Residue changes in an antibody Fv against a DUF2958 domain-containing protein

The target is a DUF2958 domain-containing protein from Acidobacteriota (the sequence may be one domain of it), and the binder is an antibody Fv.

Target sequence: MQLLTGELRASIPRLYSQEHVRLDERIVHAKFFFPAGNWTWFVTEGEEEDRDYRMFGFVIGFEEEWGYFSLNELESISAHGWTVERDIHFEPGKFADVIESFRKERGL

Starting binder, heavy chain (H:) and light chain (L:), each numbered sequentially from its own first residue: VH: EVKLVESGGGLVKPGGSLKLSCAASGFTIKDYFMSWVRQTADKRLEWVASILFLDITYYSGSVKGRFTISRDIARNILYLQMSSLRSEDTAMYYCARLPFGPFDESHWGQGTLVTVSS VL: DVVVTQTPLSLPVSLGDQASISCRSSEVVRNGYGISDLEWYLQKPGQSPKLLIYKASNRAPGVPDRFSGSGSGTDFTLKISRVEAEDLGVYYCFDTSGSDLKFGGGTKLEIK

In silico complex, binder last:
């Protein structure tokens, strides 16, 4: 599986390009998740950084928070053969709508 | 400070049962990849069992069907229920928090000795 | 079934020597993103194992830079550039790339 496709690299806005946009209103372009755990990453911005790709988005894990993470960090996560996956059925949408749907699916 | 303390080891006859406990402090076991690893007298290390988030469990082929890993999240205790014990199960049993992803640390207890002998 | 083989089984050294320990897996040690999930541990006498290296080449926090890991695929190496007395003990490689986790047989680093 490829977490960050060429199509996603082309479509995801650069870091800091949406400072004038409220977080709820930013478009989520990709959703990553760890199948053996409760971690989910919703990506709103990203940028090439040396031999890595730095992203900004909303992270659901032990806590829920907006923050930065990188492609190399996501690709390094593994346990008993499980790795982080991209939700190939995910449709881009506003964060407010995406998180509402996500929580309804989880009974939250 | 992360600390793991195993208990429940002892002498048991072949075919017997024993339940090991691992009391964890300094972190919440719910949030981590927890394992049992054993060391035989010849110093060989063998992974025994793991419990992941969502209580997904894995067992080595040598113990599958005989051992059950579990945890009590409220008390922060990891367990290993051992049944149908054999002489080759004789070992020092370690409770371990193994590295995974952004967690680059490994923490092991001091171990508890299990001796299977008639 | 995956077999992880370490060589040598015993490595006598003088203090200050360079030491090299080999780990070979019967299957490729790589996750779905090409990262080698291979760890190195040191067990000193009377202690539990302690992590030295993770992901084949990354030093764990507090591990001196005289320790280095390298390799990919099926073949991995741990090097100690200048052996100190505190480095003596048994070294294990640990393949965590699959559903089963596998230790190498161990290498005892000892004074000649």
């Amino acid at each position: 599986m490829q977490l960050l496709t060429g199509e996603l690299r082309a479509s995801i806005p650069r870091l800091y390009s949406q400072e004038h946009v409220r977080l709820d209103e930013r478009i989520v372009h990709a959703k990553f998740f760890f199948p053996a755990g409760n971690w989910t990453w919703f990506v709103t911005e990203g940028e090439e950084e040396d031999r890595d790709y730095r992203m900004f988005g909303f992270v659901i894990g032990f806590e829920e928070e907006w923050g930065y993470f990188s492609l190399n960090e996501l690709e390094s996560i593994s346990a008993h053969g499980w790795t982080v996956e991209r939700d190939i059925h995910f449709e881009p949408g506003k964060f407010a709508d995406v998180i509402e749907s996500f929580r309804k699916e989880r009974g939250l | 400070e992360v600390k793991l303390v195993e208990s429940g080891g002892g002498l048991v006859k072949p075919g017997g049962s024993l339940k090991l406990s691992c009391a964890a402090s300094g972190f919440t076991i719910k949030d981590y990849f927890m394992s049992w690893v054993r060391q035989t007298a010849d110093k060989r290390l063998e992974w025994v069992a793991s419990i992941l988030f969502l209580d997904i469990t894995y067992y080595s082929g040598s113990v599958k069907g005989r051992f059950t890993i579990s945890r009590d999240i409220a008390r922060n205790i990891l367990y290993l229920q051992m049944s149908s014990l054999r002489s080759e199960d004789t070992a020092m049993y370690y409770c371990a928090r193994l590295p995974f992803g952004p967690f680059d640390e490994s923490h092991w207890g001091q171990g508890t000795l299990v001796t299977v002998s008639s | 079934d995956v077999v992880v083989t370490q060589t040598p089984l015993s490595l006598p050294v003088s203090l200050g020597d360079q030491a090299s320990i080999s780990c070979r897996s019967s299957e490729v040690v790589r996750n779905g993103y090409g990262i080698s999930d291979l760890e190195w541990y040191l067990q000193k006498p009377g202690q539990s194992p302690k992590l030295l290296i993770y992901k084949a080449s990354n030093r764990a926090p507090g591990v001196p830079d005289r320790f280095s890991g390298s390799g990919s695929g099926t073949d991995f190496t741990l090097k100690i550039s200048r052996v100190e007395a505190e480095d003596l003990g048994v070294y294990y490689c640990f393949d965590t790339s699959g559903s089963d986790l596998k230790f190498g047989g161990g290498t005892k680093l000892e004074i000649k």

Everything said here about structure and binding was computed, not measured, so read each effect as an inference and not an observation.

The first mutant carried L to Y at position H:52 and G to L at position L:98. As a variant of the parent, it was predicted to be a much weaker binder of the target. H:L52 sits in CDR-H2 and packed on target A79 and H80, while L:G98 in CDR-L3 only grazed target H80 and G81. Both changes add bulk, and the model could not settle on a placement for the mutant, so there are no new contacts to compare. Crowding is a plausible reason, but nothing here separates the two changes. The parent stayed as it was.

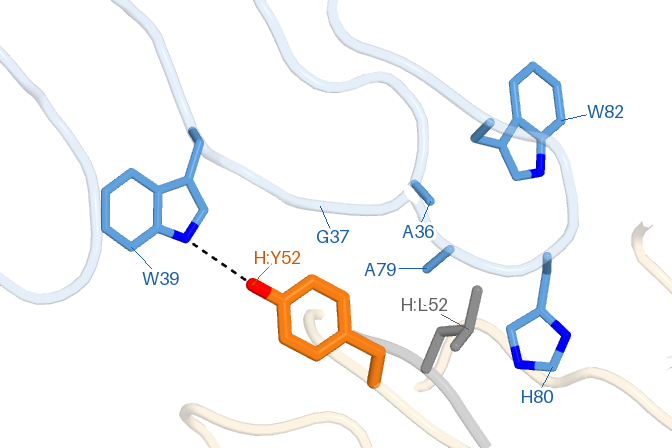
Close-up of L to Y at position H:52, with the old side chain in gray, the new one in orange and target residues A36, G37, W39, A79, H80 and W82 in blue. Here and below, any dashes link polar atoms that lie close in one sampled model; the text follows the consensus of the predictions, so the two can differ.

Next came F to P at position H:53, in CDR-H2, together with G to K at position L:98. With this mutant, binding to the target was expected to increase relative to the parent. H:F53 had packed on target F34, A36, G37 and W39; H:P53 kept only G37 and W39. L:K98 touched target H80 and G81 as lightly as the glycine had, and L:K55 lost its H-bond to target S78. On paper that is a net loss of contacts, so they don't explain the gain, and neither change can claim it alone. Both were carried into the new parent.

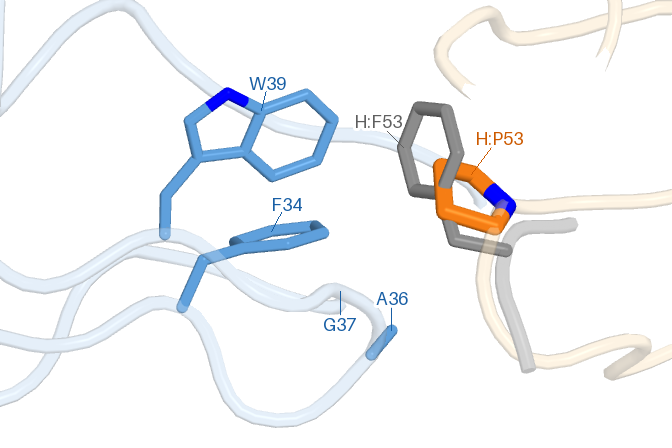
Close-up of F to P at position H:53, with target residues F34, A36, G37 and W39.

The next mutant combined L to H at position H:52 with N to H at position L:31. For the binder in complex with the target, this pair was predicted to be a strongly affinity-reducing change. H:L52 packed on target A79 in this parent, and H:H52 turned up against target A36 instead, while H:L54 and H:I56 lost their own packing on A36. In CDR-L1, L:N31 used its side chain to H-bond the backbone of target E75 and packed on T83. L:H31 kept both and added S78, and L:K55 regained its H-bond to S78. The likelier weak point is H:52, where a polar ring replaced a greasy side chain beside alanines, but the pair was never split. The parent was unchanged.

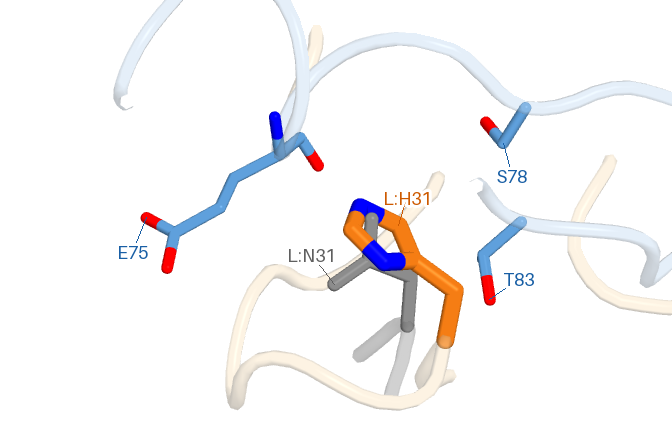
Close-up of N to H at position L:31, with target residues E75, S78 and T83.

Then S to P at position L:99, in CDR-L3, on its own. If this change is introduced into the binder, binding to the target is predicted to stay about the same. L:S99 met target H80 through a backbone H-bond, and L:P99 did too. Since the side chain was not making that contact, swapping it probably cost little. L:K55 also picked up an H-bond to target S78, with no clear benefit. The parent was kept.

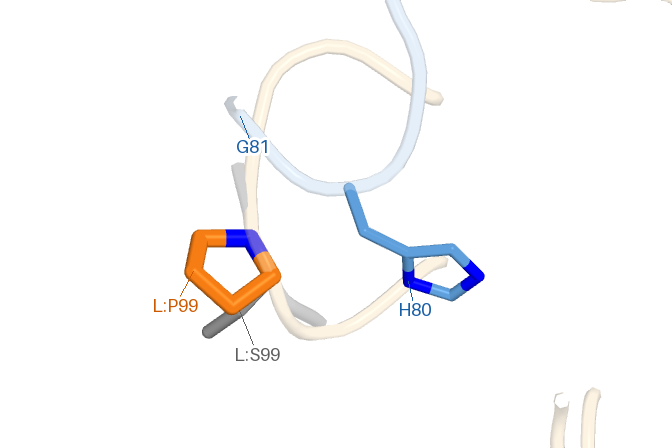
Close-up of S to P at position L:99, with target residues H80 and G81.

G to N at position H:101, in CDR-H3, was also tested alone. When it was introduced into the parent, predicted binding to the target was left essentially unchanged. H:G101 brushed target S76 and I77, and H:N101 brushed only I77. Around it, H:F33 swapped packing on target H80 for F34, H:F100 gained F62, H:L54 lost A36, and L:K55 gained an H-bond to S78. A polar side chain has little to offer a greasy isoleucine, which may be why the extra atoms bought nothing. The parent stayed.

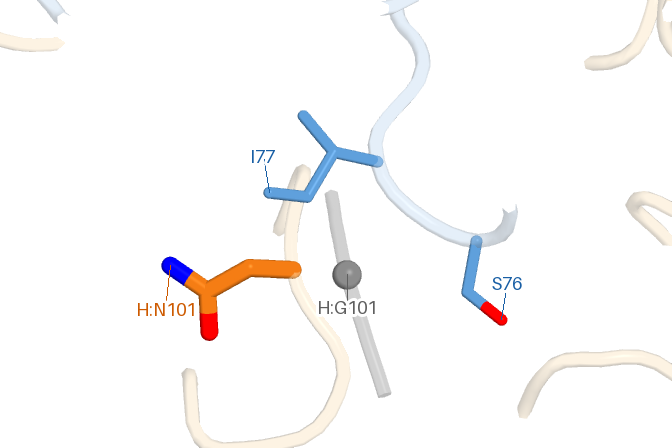
Close-up of G to N at position H:101, with target residues S76 and I77.

Two CDR-L1 changes followed: G to N at position L:32 and I to V at position L:35. Compared with the parent, this mutant was predicted to enhance affinity for the target. L:G32 had only skimmed target T83, whereas L:N32 packed on it and formed an H-bond with it. L:V35, one carbon smaller than isoleucine, kept its packing on target S76 but let go of E75. L:N31 also gained an H-bond to S78. The new polar contact at T83 is the obvious candidate for the gain, though the two changes were only tried together. Both went into the new parent.

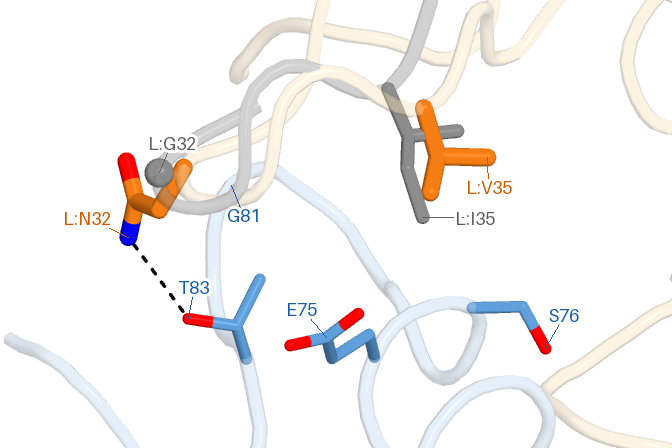
Close-up of G to N at position L:32 and I to V at position L:35, with target residues E75, S76, G81 and T83.

Back at CDR-H3, the next mutant had the single change G to F at position H:101. As a variant of the parent, it was predicted to be a stronger binder of the target. Where H:G101 barely reached target S76 and I77, H:F101 packed on W39, W41 and I77. Next to it, H:F100 gained S78, and H:P102 traded I77 for W39 and F62. The price was H:L52 losing A79 and H:I56 losing W82. A large aromatic side chain suits a patch of tryptophans and isoleucine, and with nothing else changed, the predicted gain belongs to this one. It became part of the parent.

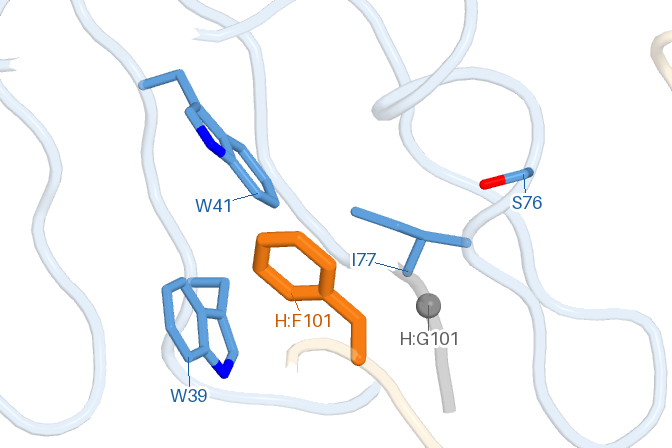
Close-up of G to F at position H:101, with target residues W39, W41, S76 and I77.

F to Y at position H:100 was then paired with Y to D at position L:33. With this mutant, binding was expected to drop sharply relative to the parent. H:F100 packed on target F34, I77, S78 and A79; H:Y100 kept F34 and A79 and formed a backbone-to-backbone H-bond with S78. L:Y33 had packed on target L3, E75 and T83, with a side-chain H-bond to the backbone of V84. L:D33 instead H-bonded the backbone of M1 and T83, and packed only on T83. H:P102 also left W39 and F62, and H:F101 left W41. Losing a broad aromatic ring for a small, negatively charged side chain near target E75 looks like the bigger problem, but that is a guess from a double change. The parent stayed put.

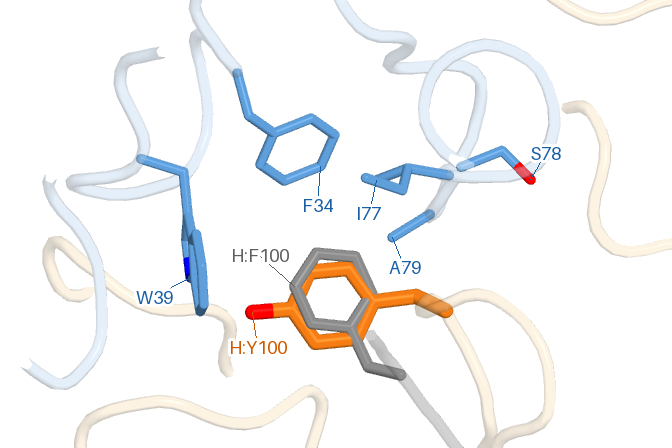
Close-up of F to Y at position H:100, with target residues F34, W39, I77, S78 and A79.

The same heavy-chain site came up again, as F to V at position H:100 with D to N at position L:37. For the binder in complex with the target, this was predicted to be an affinity-reducing change. H:V100 held on to target F34 and A79 but lost I77 and S78, as a smaller side chain might. In CDR-L1, L:D37 had H-bonded target S78, and L:N37 bonded the backbone of S76 instead. H:L54 and H:I56 also lost packing on A36. The shares of the two changes can't be told apart, and the parent did not move.

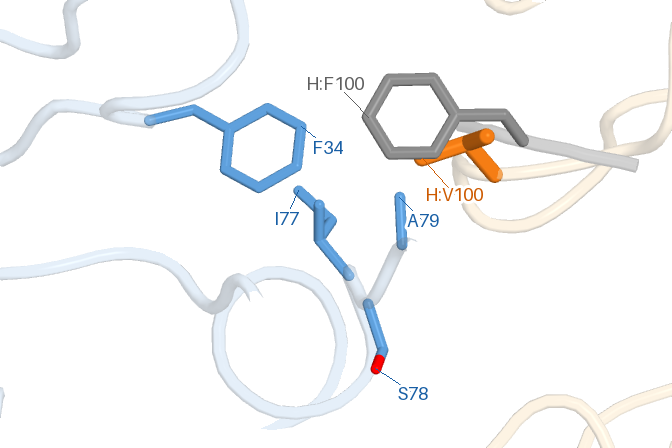
Close-up of F to V at position H:100, with target residues F34, I77, S78 and A79.

N to T at position L:31 went in with S to T at position L:99. If this pair is introduced into the binder, binding to the target is predicted to weaken greatly. L:T31 lost the side-chain H-bond to the backbone of target E75 and now only grazed E75, S78 and T83. L:N32 lost its packing on T83, and L:V35 lost S76. L:T99 still made its backbone H-bond to target H80. Suspicion therefore falls on L:31, where threonine is shorter than asparagine, although L:S99T was not tested alone. The parent was retained.

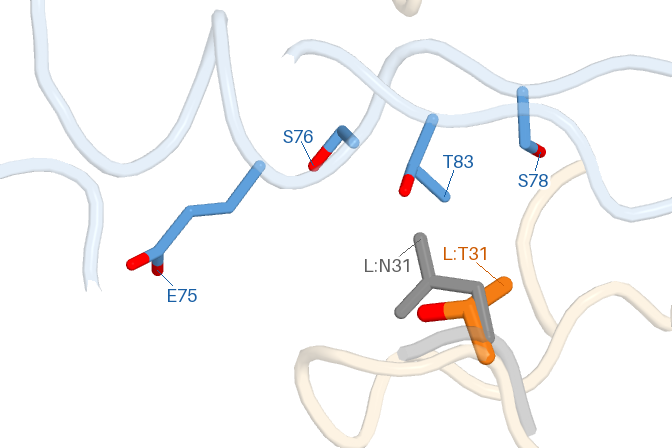
Close-up of N to T at position L:31, with target residues E75, S76, S78 and T83.

Y to R at position L:33 was combined with D to A at position L:37. When both were introduced into the parent, predicted binding to the target was severely weakened. L:R33 H-bonded the backbone of target M1 and V84 and packed on L3 and T83, but no longer on E75. L:A37 had no steady target contact, so the H-bond to S78 was gone. H:P102 also lost W39 and F62. The arginine made plenty of contacts, so perhaps the aromatic ring itself matters at L:33, but the loss at L:37 muddies that. The parent held.

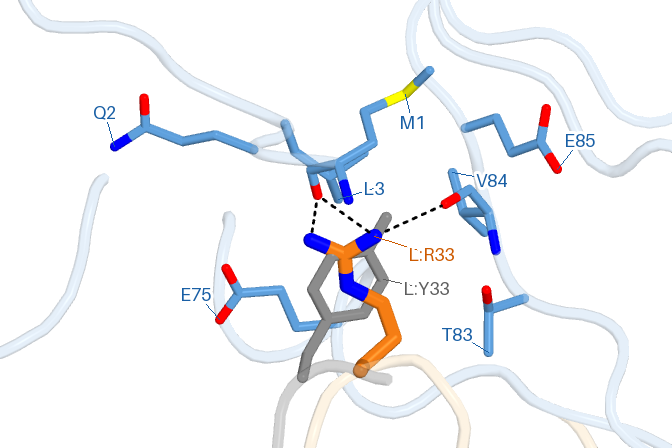
Close-up of Y to R at position L:33, with target residues M1, Q2, L3, E75, T83, V84 and E85.

The next mutant put F to G at position H:101, together with D to N at position L:37. Compared with the parent, it was predicted to reduce affinity for the target. H:G101 only brushed I77, giving up W39 and W41, and H:P102 lost W39 and F62. L:N37 again bonded the backbone of S76 in place of S78. Some contacts came back, including H:L52 on A79 and H:I56 on W82. Glycine has no side chain to fill the aromatic patch, and the earlier single change at H:101 supports that reading; what L:N37 added is unknown. The parent was unchanged.

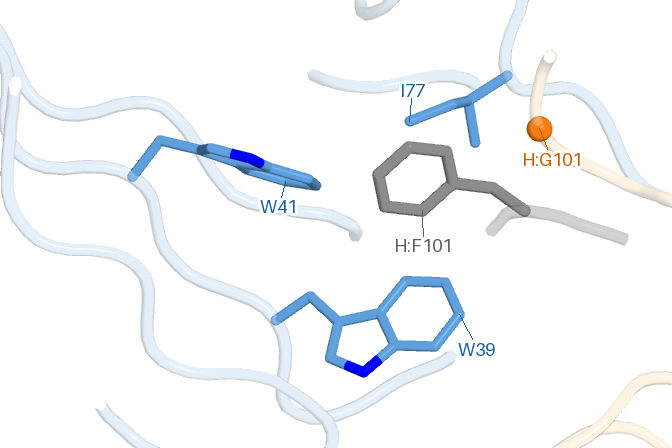
Close-up of F to G at position H:101, with target residues W39, W41 and I77.

F to W at position H:33, in CDR-H1, was tried with F to L at position H:101. As a variant of the parent, this mutant was predicted to be an equally effective binder of the target. H:W33 kept packing on target A79 and H80 and added an H-bond to H80. H:L101 packed on W39, F62 and I77 but lost W41, and H:F100 lost I77 and S78. Leucine is still greasy, which may be why it held up, though the tryptophan could have masked a small cost. The parent remained.

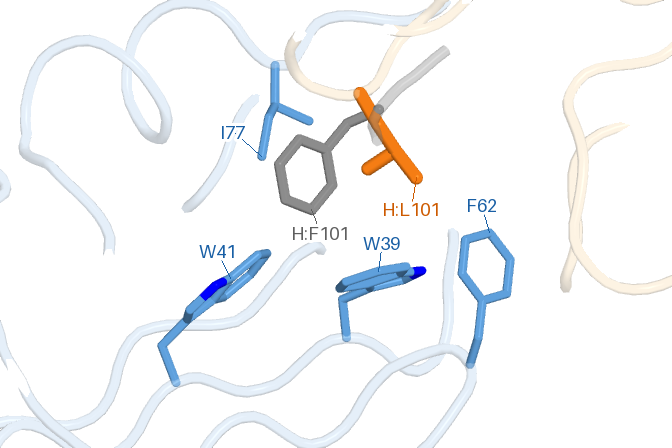
Close-up of F to L at position H:101, with target residues W39, W41, F62 and I77.

Y to F at position H:32 came with F to Y at position H:101. With this mutant, binding was expected to stay level with the parent. H:F32 packed on target F62 just as H:Y32 had. H:Y101 kept W39, W41 and I77 and added packing and an H-bond to E73. Both swaps preserve an aromatic ring, which fits the flat result, and the extra H-bond earned no visible advantage. The parent was kept.

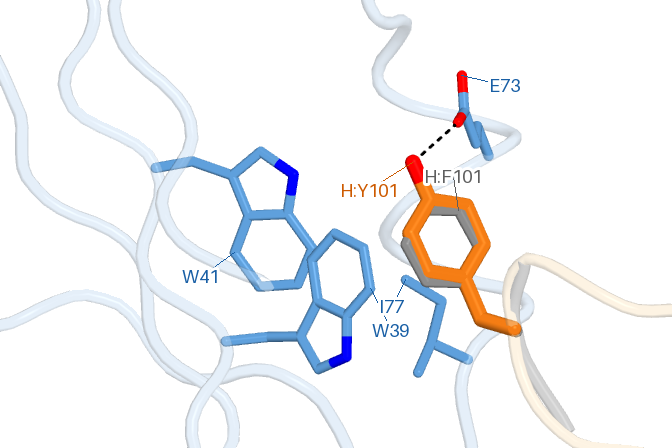
Close-up of F to Y at position H:101, with target residues W39, W41, E73 and I77.

S to A at position L:99 was a single change. For the binder in complex with the target, it was predicted to be an affinity-neutral change. L:A99 made the same backbone H-bond to target H80 as L:S99, so the serine hydroxyl seems dispensable. The parent stood.

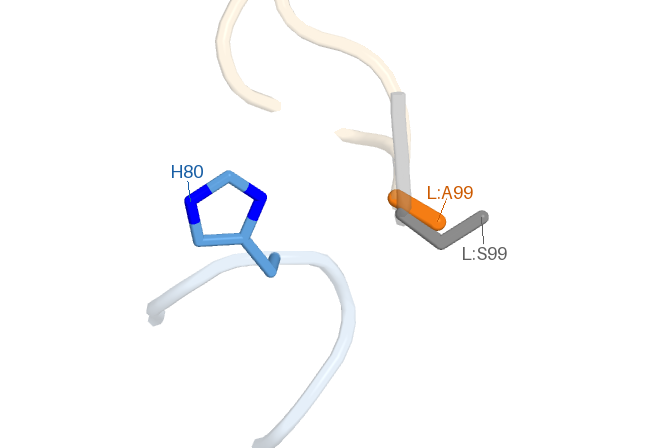
Close-up of S to A at position L:99, with target residue H80.

The overall best was therefore the parent carrying H:F53P, L:G98K, L:G32N, L:I35V and H:G101F, predicted to bind far better than the starting binder.

Best binder, heavy and light chains: VH: EVKLVESGGGLVKPGGSLKLSCAASGFTIKDYFMSWVRQTADKRLEWVASILPLDITYYSGSVKGRFTISRDIARNILYLQMSSLRSEDTAMYYCARLPFFPFDESHWGQGTLVTVSS VL: DVVVTQTPLSLPVSLGDQASISCRSSEVVRNNYGVSDLEWYLQKPGQSPKLLIYKASNRAPGVPDRFSGSGSGTDFTLKISRVEAEDLGVYYCFDTSKSDLKFGGGTKLEIK

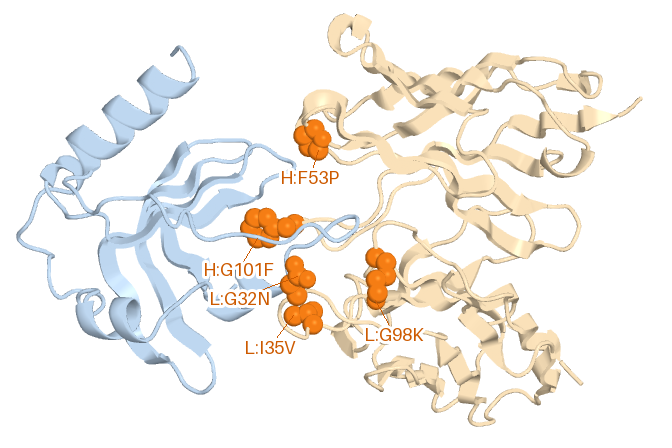
The whole final complex, with the target in pale blue, the binder in pale orange and the side chains that differ from the start as orange spheres.

So what does this target want from a binder? The predictions favor a greasy CDR-H3 tip against target W39, W41, F62 and I77. At H:101, phenylalanine beat glycine, tyrosine and leucine looked tolerable in paired changes, and asparagine did no better than glycine. Keep phenylalanine at H:100 and leucine at H:52, since every replacement tried there did worse, though always alongside another change. With the same caveat, keep L:Y33 for its ring, L:N31 for its reach to the backbone of E75, and L:D37 for its H-bond to S78. Asparagine at L:32, beside T83, and proline at H:53 are worth keeping too, but each arrived with a partner. L:99 is the forgiving spot: proline and alanine were both neutral there, because the contact with H80 comes from the backbone. What to avoid is a small or polar side chain facing the aromatic patch, an acid near E75, and judging a change by its contact tally alone.